Engineer: The target is a DUF4157 domain-containing protein from Comamonas, and the binder is a 63-residue minibinder. These are the two starting sequences.

Target: MRLYLRRLGDTRRALSFNGGFVSMPALCFAASDPRQCLRLGDPLVAGWLAHEAFHHWQRLQGRAVTRQALGLQWRFWCHGINPYAYTPSASPVELLAQFQQAQVEQQAQMWQDAVMADIAWRQAGPGAERERLAAAAQRWHAVLHWVQQQGASHRGLPVP

Starting binder: GPEHLAPLSDEELERELQERIDEFLAQQARARGGPLTPVEQDFVRMLFRIIMVAERAKYRRKQ

Co-folded model of the target and the binder:
């Protein structure tokens, strides 16, 4: 997957991954080097990257996701909120089952939410906010672990 | 035979993955003027693994 910054008038900031093309807004880059430096510690930026990379993985595993839909999702959600119609299960095990059976768009959004929660928790300083974020991240621990295990075992995603 | 056309072995995939991760981390560190945090590095490792596992599926080795 190749990551390129594609806003109106700004086409020079890109990261190359083997695979497709992805356009990113300037707010995903640090102000000190808006051409090349990604704000990877920002949960919004990390979550968006995770979402788009997950679509790439789904496509390479034979799931139906179009490149046009990928670009449109990027534009709609570049401000950090992806409205979609899933109700997350409370238990991590049930949430993993839901994730494994989710439709393509829902699955990518669930992965984005898992990554955002994990990074927000890990970046938070000590205190009540970190404790609250830990509870949110714990909800996703089974999903986070399972996806990483699929990658570590060199397995593809199951086809729903 | 066709064994030289097969997908990367597990060891080859892990080496290639590590090289690509190292290149990306170095590029980002140069662009920001300092190393990425451990949280950022862990995210990069996860992200690249997802992509590289998918890329391995393009090439097949006779098993």
């Amino acid at each position: 997957m190749r990551l390129y910054l594609r806003r109106l008038g700004d086409t020079r900031r890109a990261l190359s991954f083997n695979g497709g093309f992805v356009s990113m807004p300037a707010l995903c880059f640090a102000a000190s080097d808006p051409r090349q430096c990604l704000r990877l510690g920002d949960p919004l930026v990390a979550g968006w990257l995770a979402h788009e990379a997950f679509h790439h993985w789904q496509r390479l595993q034979g799931r139906a996701v179009t490149r046009q839909a990928l670009g449109l999702q990027w534009r709609f959600w570049c401000h950090g909120i992806n409205p979609y119609a899933y109700t997350p299960s409370a238990s991590p095990v049930e949430l993993l089952a839901q994730f494994q059976q989710a439709q393509v768009e829902q699955q990518a959004q669930m992965w984005q939410d898992a990554v955002m929660a994990d990074i927000a928790w890990r970046q938070a300083g000590p205190g009540a906010e970190r404790e609250r974020l830990a509870a949110a991240a714990q909800r996703w621990h089974a999903v986070l672990h399972w996806v990483q295990q699929q990658g570590a075992s060199h397995r593809g995603l199951p086809v729903p | 035979g066709p064994e030289h056309l097969a997908p990367l072995s597990d060891e080859e995939l892990e080496r290639e993955l590590q090289e690509r991760i190292d290149e990306f981390l170095a590029q980002q560190a140069r662009a920001r003027g300092g190393p990425l945090t451990p949280v950022e590095q862990d995210f990069v490792r996860m992200l690249f693994r997802i992509i590289m596992v998918a890329e391995r599926a393009k090439y097949r080795r006779k098993q």

What does the site look like?

Analyst: It is mostly greasy, with polar edges. Target helices supply L49, A50, A53, W57 and L60 on one side and W111, V115 and I119 on another. Loops add F17, N18, L38, L40 and H154. The binder covers this with its helices 2 and 3. Helix 3 lays F43, M46, L47, I50 and I51 over the greasy part, while helix 2 brings D10, L13 and E14 to the target's H154 and Q28 to the loop around L38. All of this, including every effect on binding discussed here, is estimated from modeled structures and has not been tested by experiment.

Engineer: Take F43W first. What does F43 touch, and does the mutant weaken or strengthen the binder's association with the target?

Analyst: F43, on helix 3, packs against the target's L40, A46, L49, V115 and I119. The mutation is predicted to weaken the association, by a large margin, so F43 stays. W43 still reaches L40, L49, V115 and I119 and adds A50, but it loses A46, and neighbors such as V39 lose contacts too. The likely reason is size: tryptophan seems too bulky for a pocket that accepts phenylalanine.

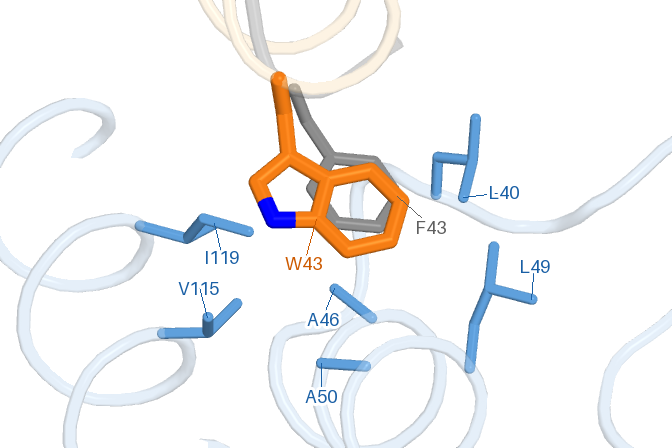
F43W, old side chain gray and new one orange, with the target's L40, A46, L49, A50, V115 and I119 in blue. These views use one predicted model apiece and draw its polar contacts as dashes; only those that persist from model to model count as bonds in the text.

Engineer: Next is L13F. For my report I need a short answer: what is the expected effect on binding?

Analyst: L13, on helix 2, packs on the target's H154. The mutation is expected to enhance binding, plainly though not dramatically. This mutant becomes the best design so far, and F13 is carried forward. F13 packs on the same histidine, and an aromatic ring is probably a better partner for it than leucine. Elsewhere the changes are mixed: F43 gains A50, while R49 loses its hydrogen bond to the backbone of G151.

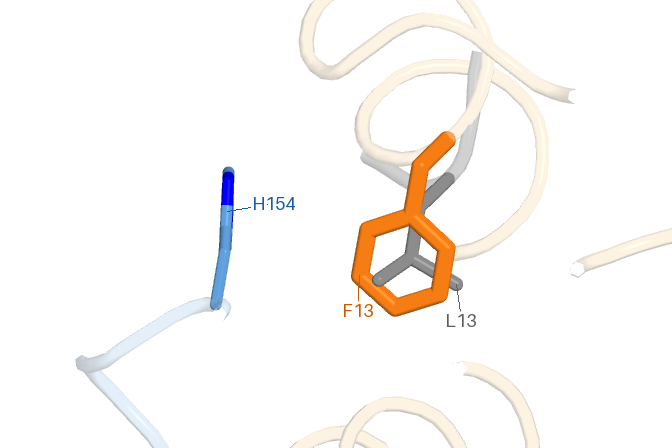
L13F beside the target's H154.

Engineer: L47 on helix 3 packs against the target's F17, L49 and A53. True or false: relative to the best design so far, L47Q would favor binding.

Analyst: False; binding is predicted to be about the same, so L47 stays. Q47 gives up those greasy contacts, packs on the target's A50 and hydrogen-bonds to W111. The new bond may roughly repay the lost packing. Glutamine is polar but uncharged, which this spot seems to tolerate.

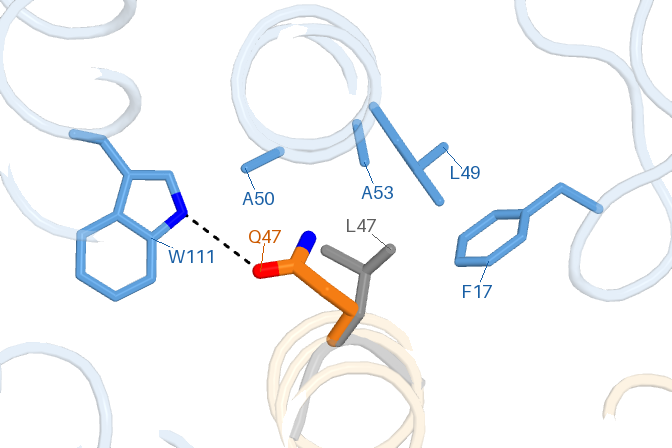
L47Q with the target's F17, L49, A50, A53 and W111.

Engineer: Back to position 43, now with F43I. F43 has gained A50 as a partner since the first mutant, alongside L40, A46, L49, V115 and I119. Should F43I be considered a gain-of-binding variant?

Analyst: No, it is predicted to lose binding, and F43 is kept. The drop is clear, though smaller than the one for F43W. I43 holds on to I119 alone among those partners. Isoleucine is greasy enough but probably too small to fill the space, so the pocket appears to suit phenylalanine better than either a larger or a smaller side chain.

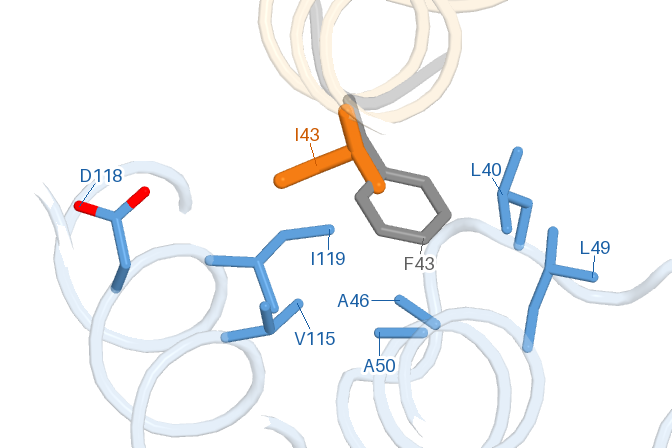
F43I with the target's L40, A46, L49, A50, V115, D118 and I119.

Engineer: And L47R? It replaces the same leucine, the one against the target's F17, L49 and A53. In which direction does it shift affinity?

Analyst: Sharply downward; affinity likely drops, and L47 stays. The model gives no placement of the mutant that can be trusted, so there are no new contacts to read. A positive charge facing such greasy surroundings is the likely problem, since uncharged glutamine is tolerated at the same position.

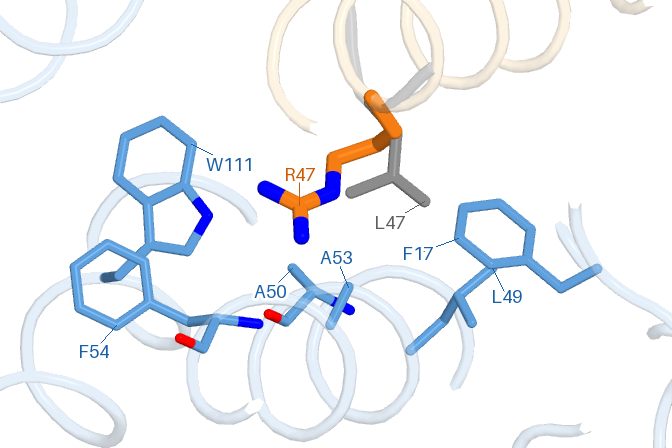
L47R laid onto the earlier design's pose, with the target's F17, L49, A50, A53, F54 and W111.

Engineer: D10N changes helix 2. What does D10 do, and does the mutant bind more weakly or more strongly?

Analyst: D10 hydrogen-bonds to the target's H154 and packs on it. The prediction is neither: binding comes out about the same, and D10 is retained. N10 still packs on H154 but no longer makes the hydrogen bond. Asparagine is close to aspartate in size without its charge, so the charge seems to matter little here.

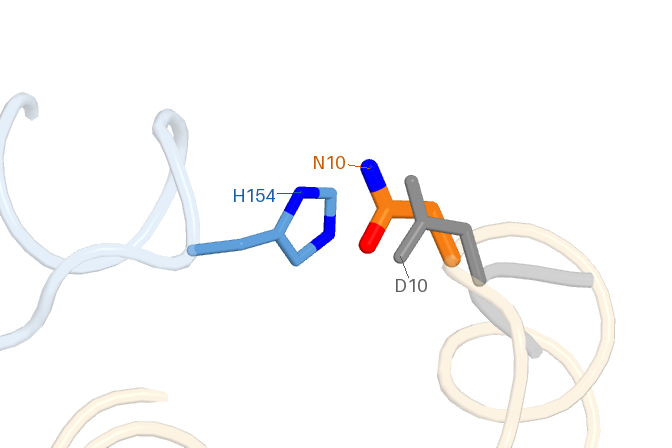
D10N beside the target's H154.

Engineer: A54 sits on helix 3 and makes only slight contact with the target's W57 and L60. In brief, what is the expected effect of A54E?

Analyst: It is expected to diminish binding severely, so A54 remains. On paper E54 looks busy: it packs on W57 and hydrogen-bonds to W57, Q61 and the backbone of L157. Yet F13 loses its packing on H154 in this model, and K58 loses L60. Placing a negative charge beside W57 and L60 probably costs more than the new bonds return.

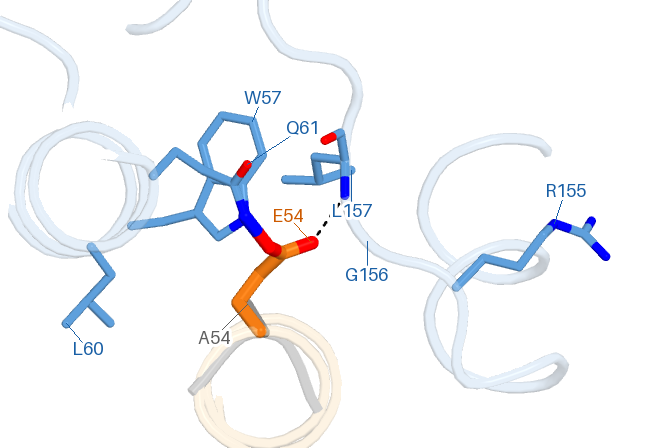
A54E with the target's W57, L60, Q61, R155, G156 and L157.

Engineer: F48 on helix 3 packs against the target's F17 and N18. True or false: F48S would favor binding over the best design so far.

Analyst: False; the prediction is essentially no change, and F48 stays. S48 drops the packing on F17 and bonds to N18 through both its side chain and its backbone. Polar serine suits polar N18, which may make up for the lost ring.

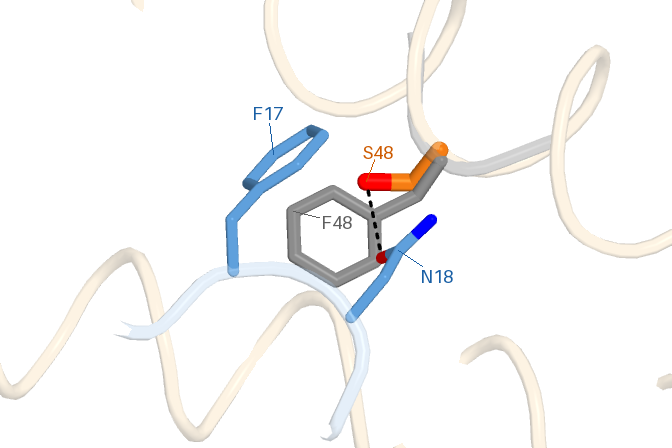
F48S with the target's F17 and N18.

Engineer: E14Q is another helix 2 mutation near H154. What is there now, and should it be considered a gain-of-binding variant?

Analyst: E14 hydrogen-bonds to H154 on the target and packs on it. The mutant is no gain; binding is predicted to be neutral, and E14 is kept. Q14 makes no lasting contact with the target, and D10 and F13 also lose their packing on H154 in this model. The contacts alone would suggest a loss, so they do not explain the result.

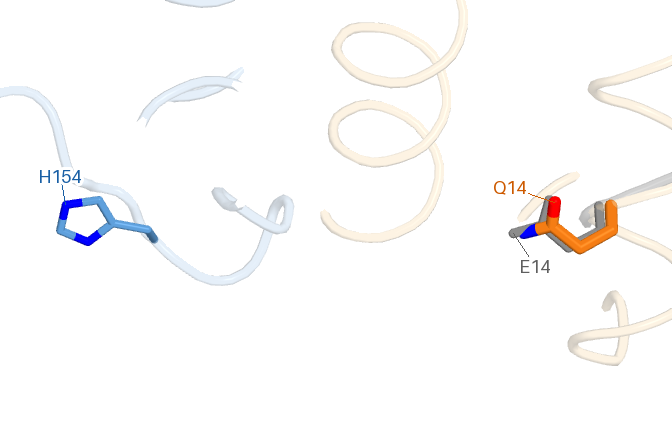
E14Q beside the target's H154.

Engineer: Position 54 again, this time A54F. The alanine is still only grazing the target's W57 and L60. Which way does affinity move?

Analyst: Neither way; affinity is likely about unchanged, and A54 stays. F54 packs broadly, on W57, L60, Q61, Q150, G156 and L157. Meanwhile R32 loses its hydrogen bond to the backbone of L38, and I51 loses H56, which may offset the gain. Compared with A54E, the greasy ring is tolerated where the charged group is not.

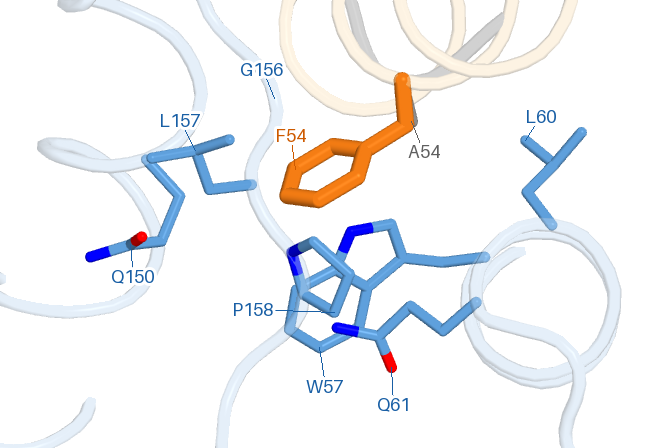
A54F with the target's W57, L60, Q61, Q150, G156, L157 and P158.

Engineer: What about M52T? What does M52 touch, and is the association weakened or strengthened?

Analyst: M52, on helix 3, packs on the target's N18. The mutant is predicted to do neither, and M52 is retained. T52 replaces that packing with a hydrogen bond to N18. A smaller, polar side chain appears to be a fair exchange next to an asparagine.

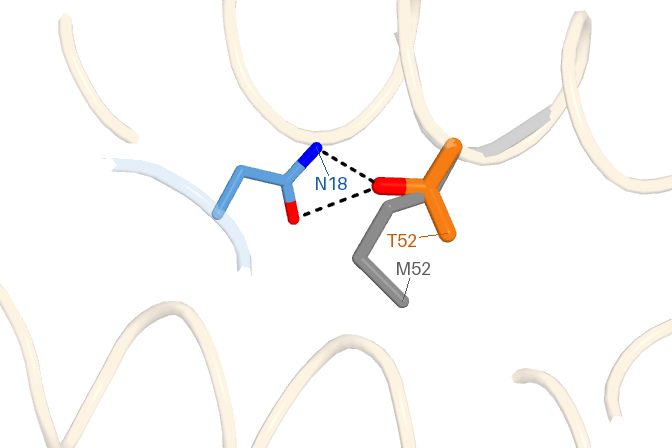
M52T beside the target's N18.

Engineer: V39 on helix 3 packs against the target's I119, R122 and Q123. Short answer again: what should I expect from V39N?

Analyst: Expect no real effect; predicted binding is about the same, and V39 stays. N39 only grazes R122 and Q123 and leaves I119 altogether. Since weaker contact carries no visible penalty, valine probably contributes little here.

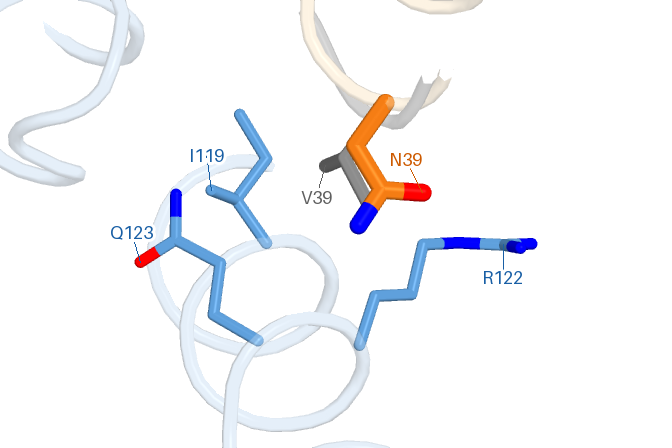
V39N with the target's I119, R122 and Q123.

Engineer: On helix 2, A31 packs on the target's C37. True or false: A31G would favor binding.

Analyst: True; the mutant is predicted to bind better, again by a plain margin. It becomes the best design so far, carrying both F13 and G31. The backbone of G31 hydrogen-bonds to the target's S32, and Q27 now hydrogen-bonds to the backbone of S16 and packs on Q36. Against that, R32 loses the backbone of L38, F43 loses L49 and I50 loses W57. With gains and losses this mixed, the contacts do not settle why glycine helps.

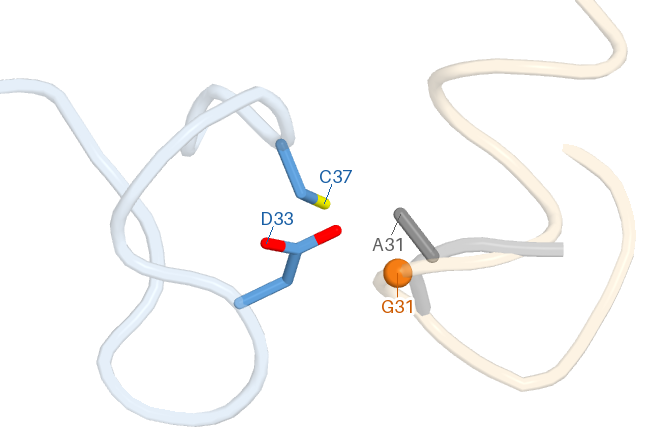
A31G with the target's D33 and C37.

Engineer: From that design, consider E40D. E40 on helix 3 packs on the target's L40 and G41 and hydrogen-bonds to the backbone of G41. Is the mutant a gain of binding?

Analyst: No, it is predicted neutral, so E40 stays. D40 gives up those contacts and hydrogen-bonds to Q123 instead, while the binder's L36 now packs on L40. The shorter acid seems to find an adequate substitute partner.

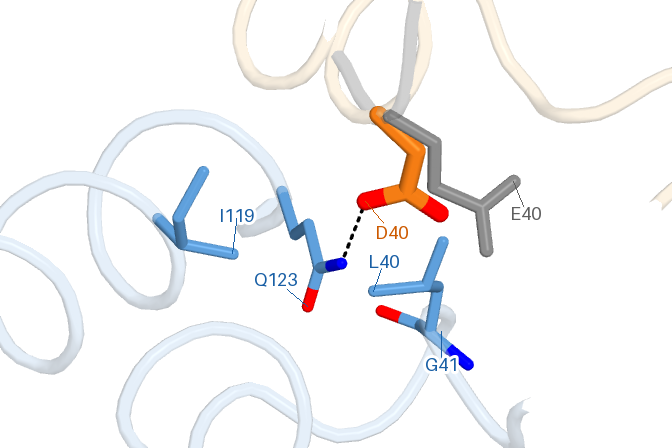
E40D with the target's L40, G41, I119 and Q123.

Engineer: F13I revisits the position that changed from leucine. F13 packs on the target's H154. Predict the direction.

Analyst: Downward, and by a large margin; F13 is kept. I13 has no steady contact with the target at all. Losing the aromatic ring beside H154 is the likely cause, in line with the gain seen when phenylalanine came in.

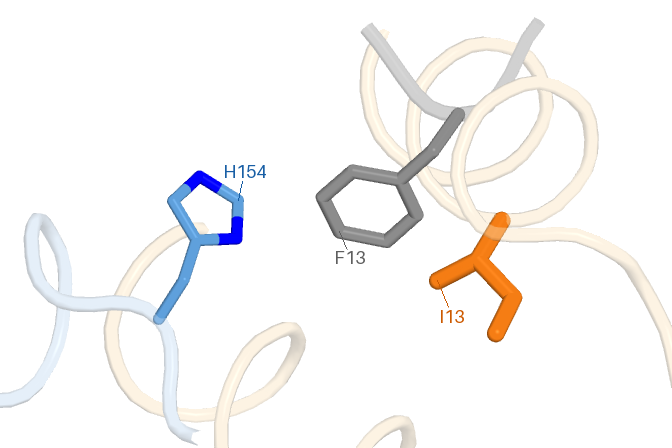
F13I beside the target's H154.

Engineer: E40S removes the acid entirely, along with its packing on L40 and G41 and its bond to the backbone of G41. Stronger or weaker?

Analyst: Neither, by prediction, and E40 remains. S40 only brushes L40, G41 and Q123, while Q28 gains packing on L40. As with E40D, the glutamate appears dispensable.

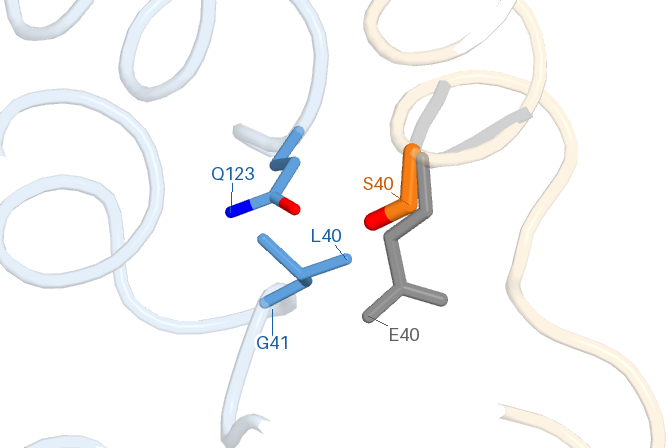
E40S with the target's L40, G41 and Q123.

Engineer: And Q27H, on helix 2? What does Q27 contribute, and what is the expected effect of the mutation?

Analyst: Q27 hydrogen-bonds to the backbone of the target's S16 and to Q36, and also packs on Q36. The mutation is expected to have no appreciable effect, so Q27 stays. H27 loses both bonds and merely skims Q36, which suggests those polar contacts add little.

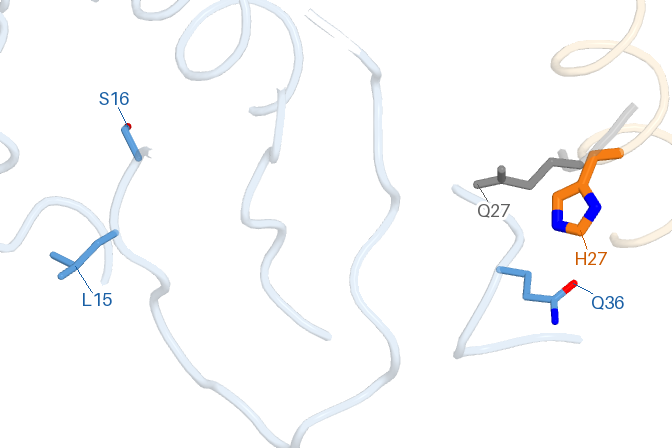
Q27H with the target's L15, S16 and Q36.

Engineer: Which design finishes as the overall best?

Analyst: The starting binder with L13F and A31G, predicted to bind far better than the start.

Final binder: GPEHLAPLSDEEFERELQERIDEFLAQQARGRGGPLTPVEQDFVRMLFRIIMVAERAKYRRKQ

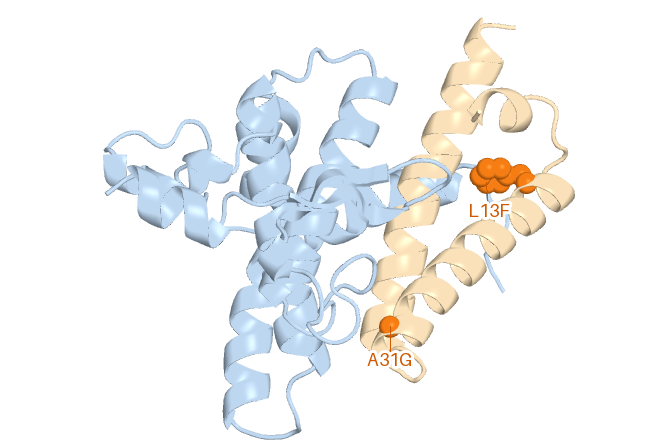
The whole final complex, target pale blue and binder pale orange, with the side chains that differ from the start as orange spheres.

Engineer: So what does this target want from a binder?

Analyst: The predictions favor a greasy helix 3 with a well-fitted phenylalanine at 43, against the target's L40, A46, A50, V115 and I119; both tryptophan and isoleucine lose there. Position 47 should avoid a positive charge, though leucine and glutamine score alike. Position 54, near W57 and L60, accepts alanine or phenylalanine but not glutamate, even one that forms hydrogen bonds.

On helix 2, phenylalanine at 13 is favored over leucine and isoleucine, each compared in a different background. Its contact with H154 is not the whole story, because some neutral mutants lose it as well. Glycine is favored over alanine at 31, for reasons that remain unclear.

The mutations tried at 10, 14, 27, 39, 40, 48 and 52 change little, so those positions offer room for other needs. M46, I50 and I51 also cover the greasy surface, but no mutation tests them. The broader lesson is that fit and compatible chemistry at a few central positions matter more than adding contacts: E54 gains several and is still predicted to fail.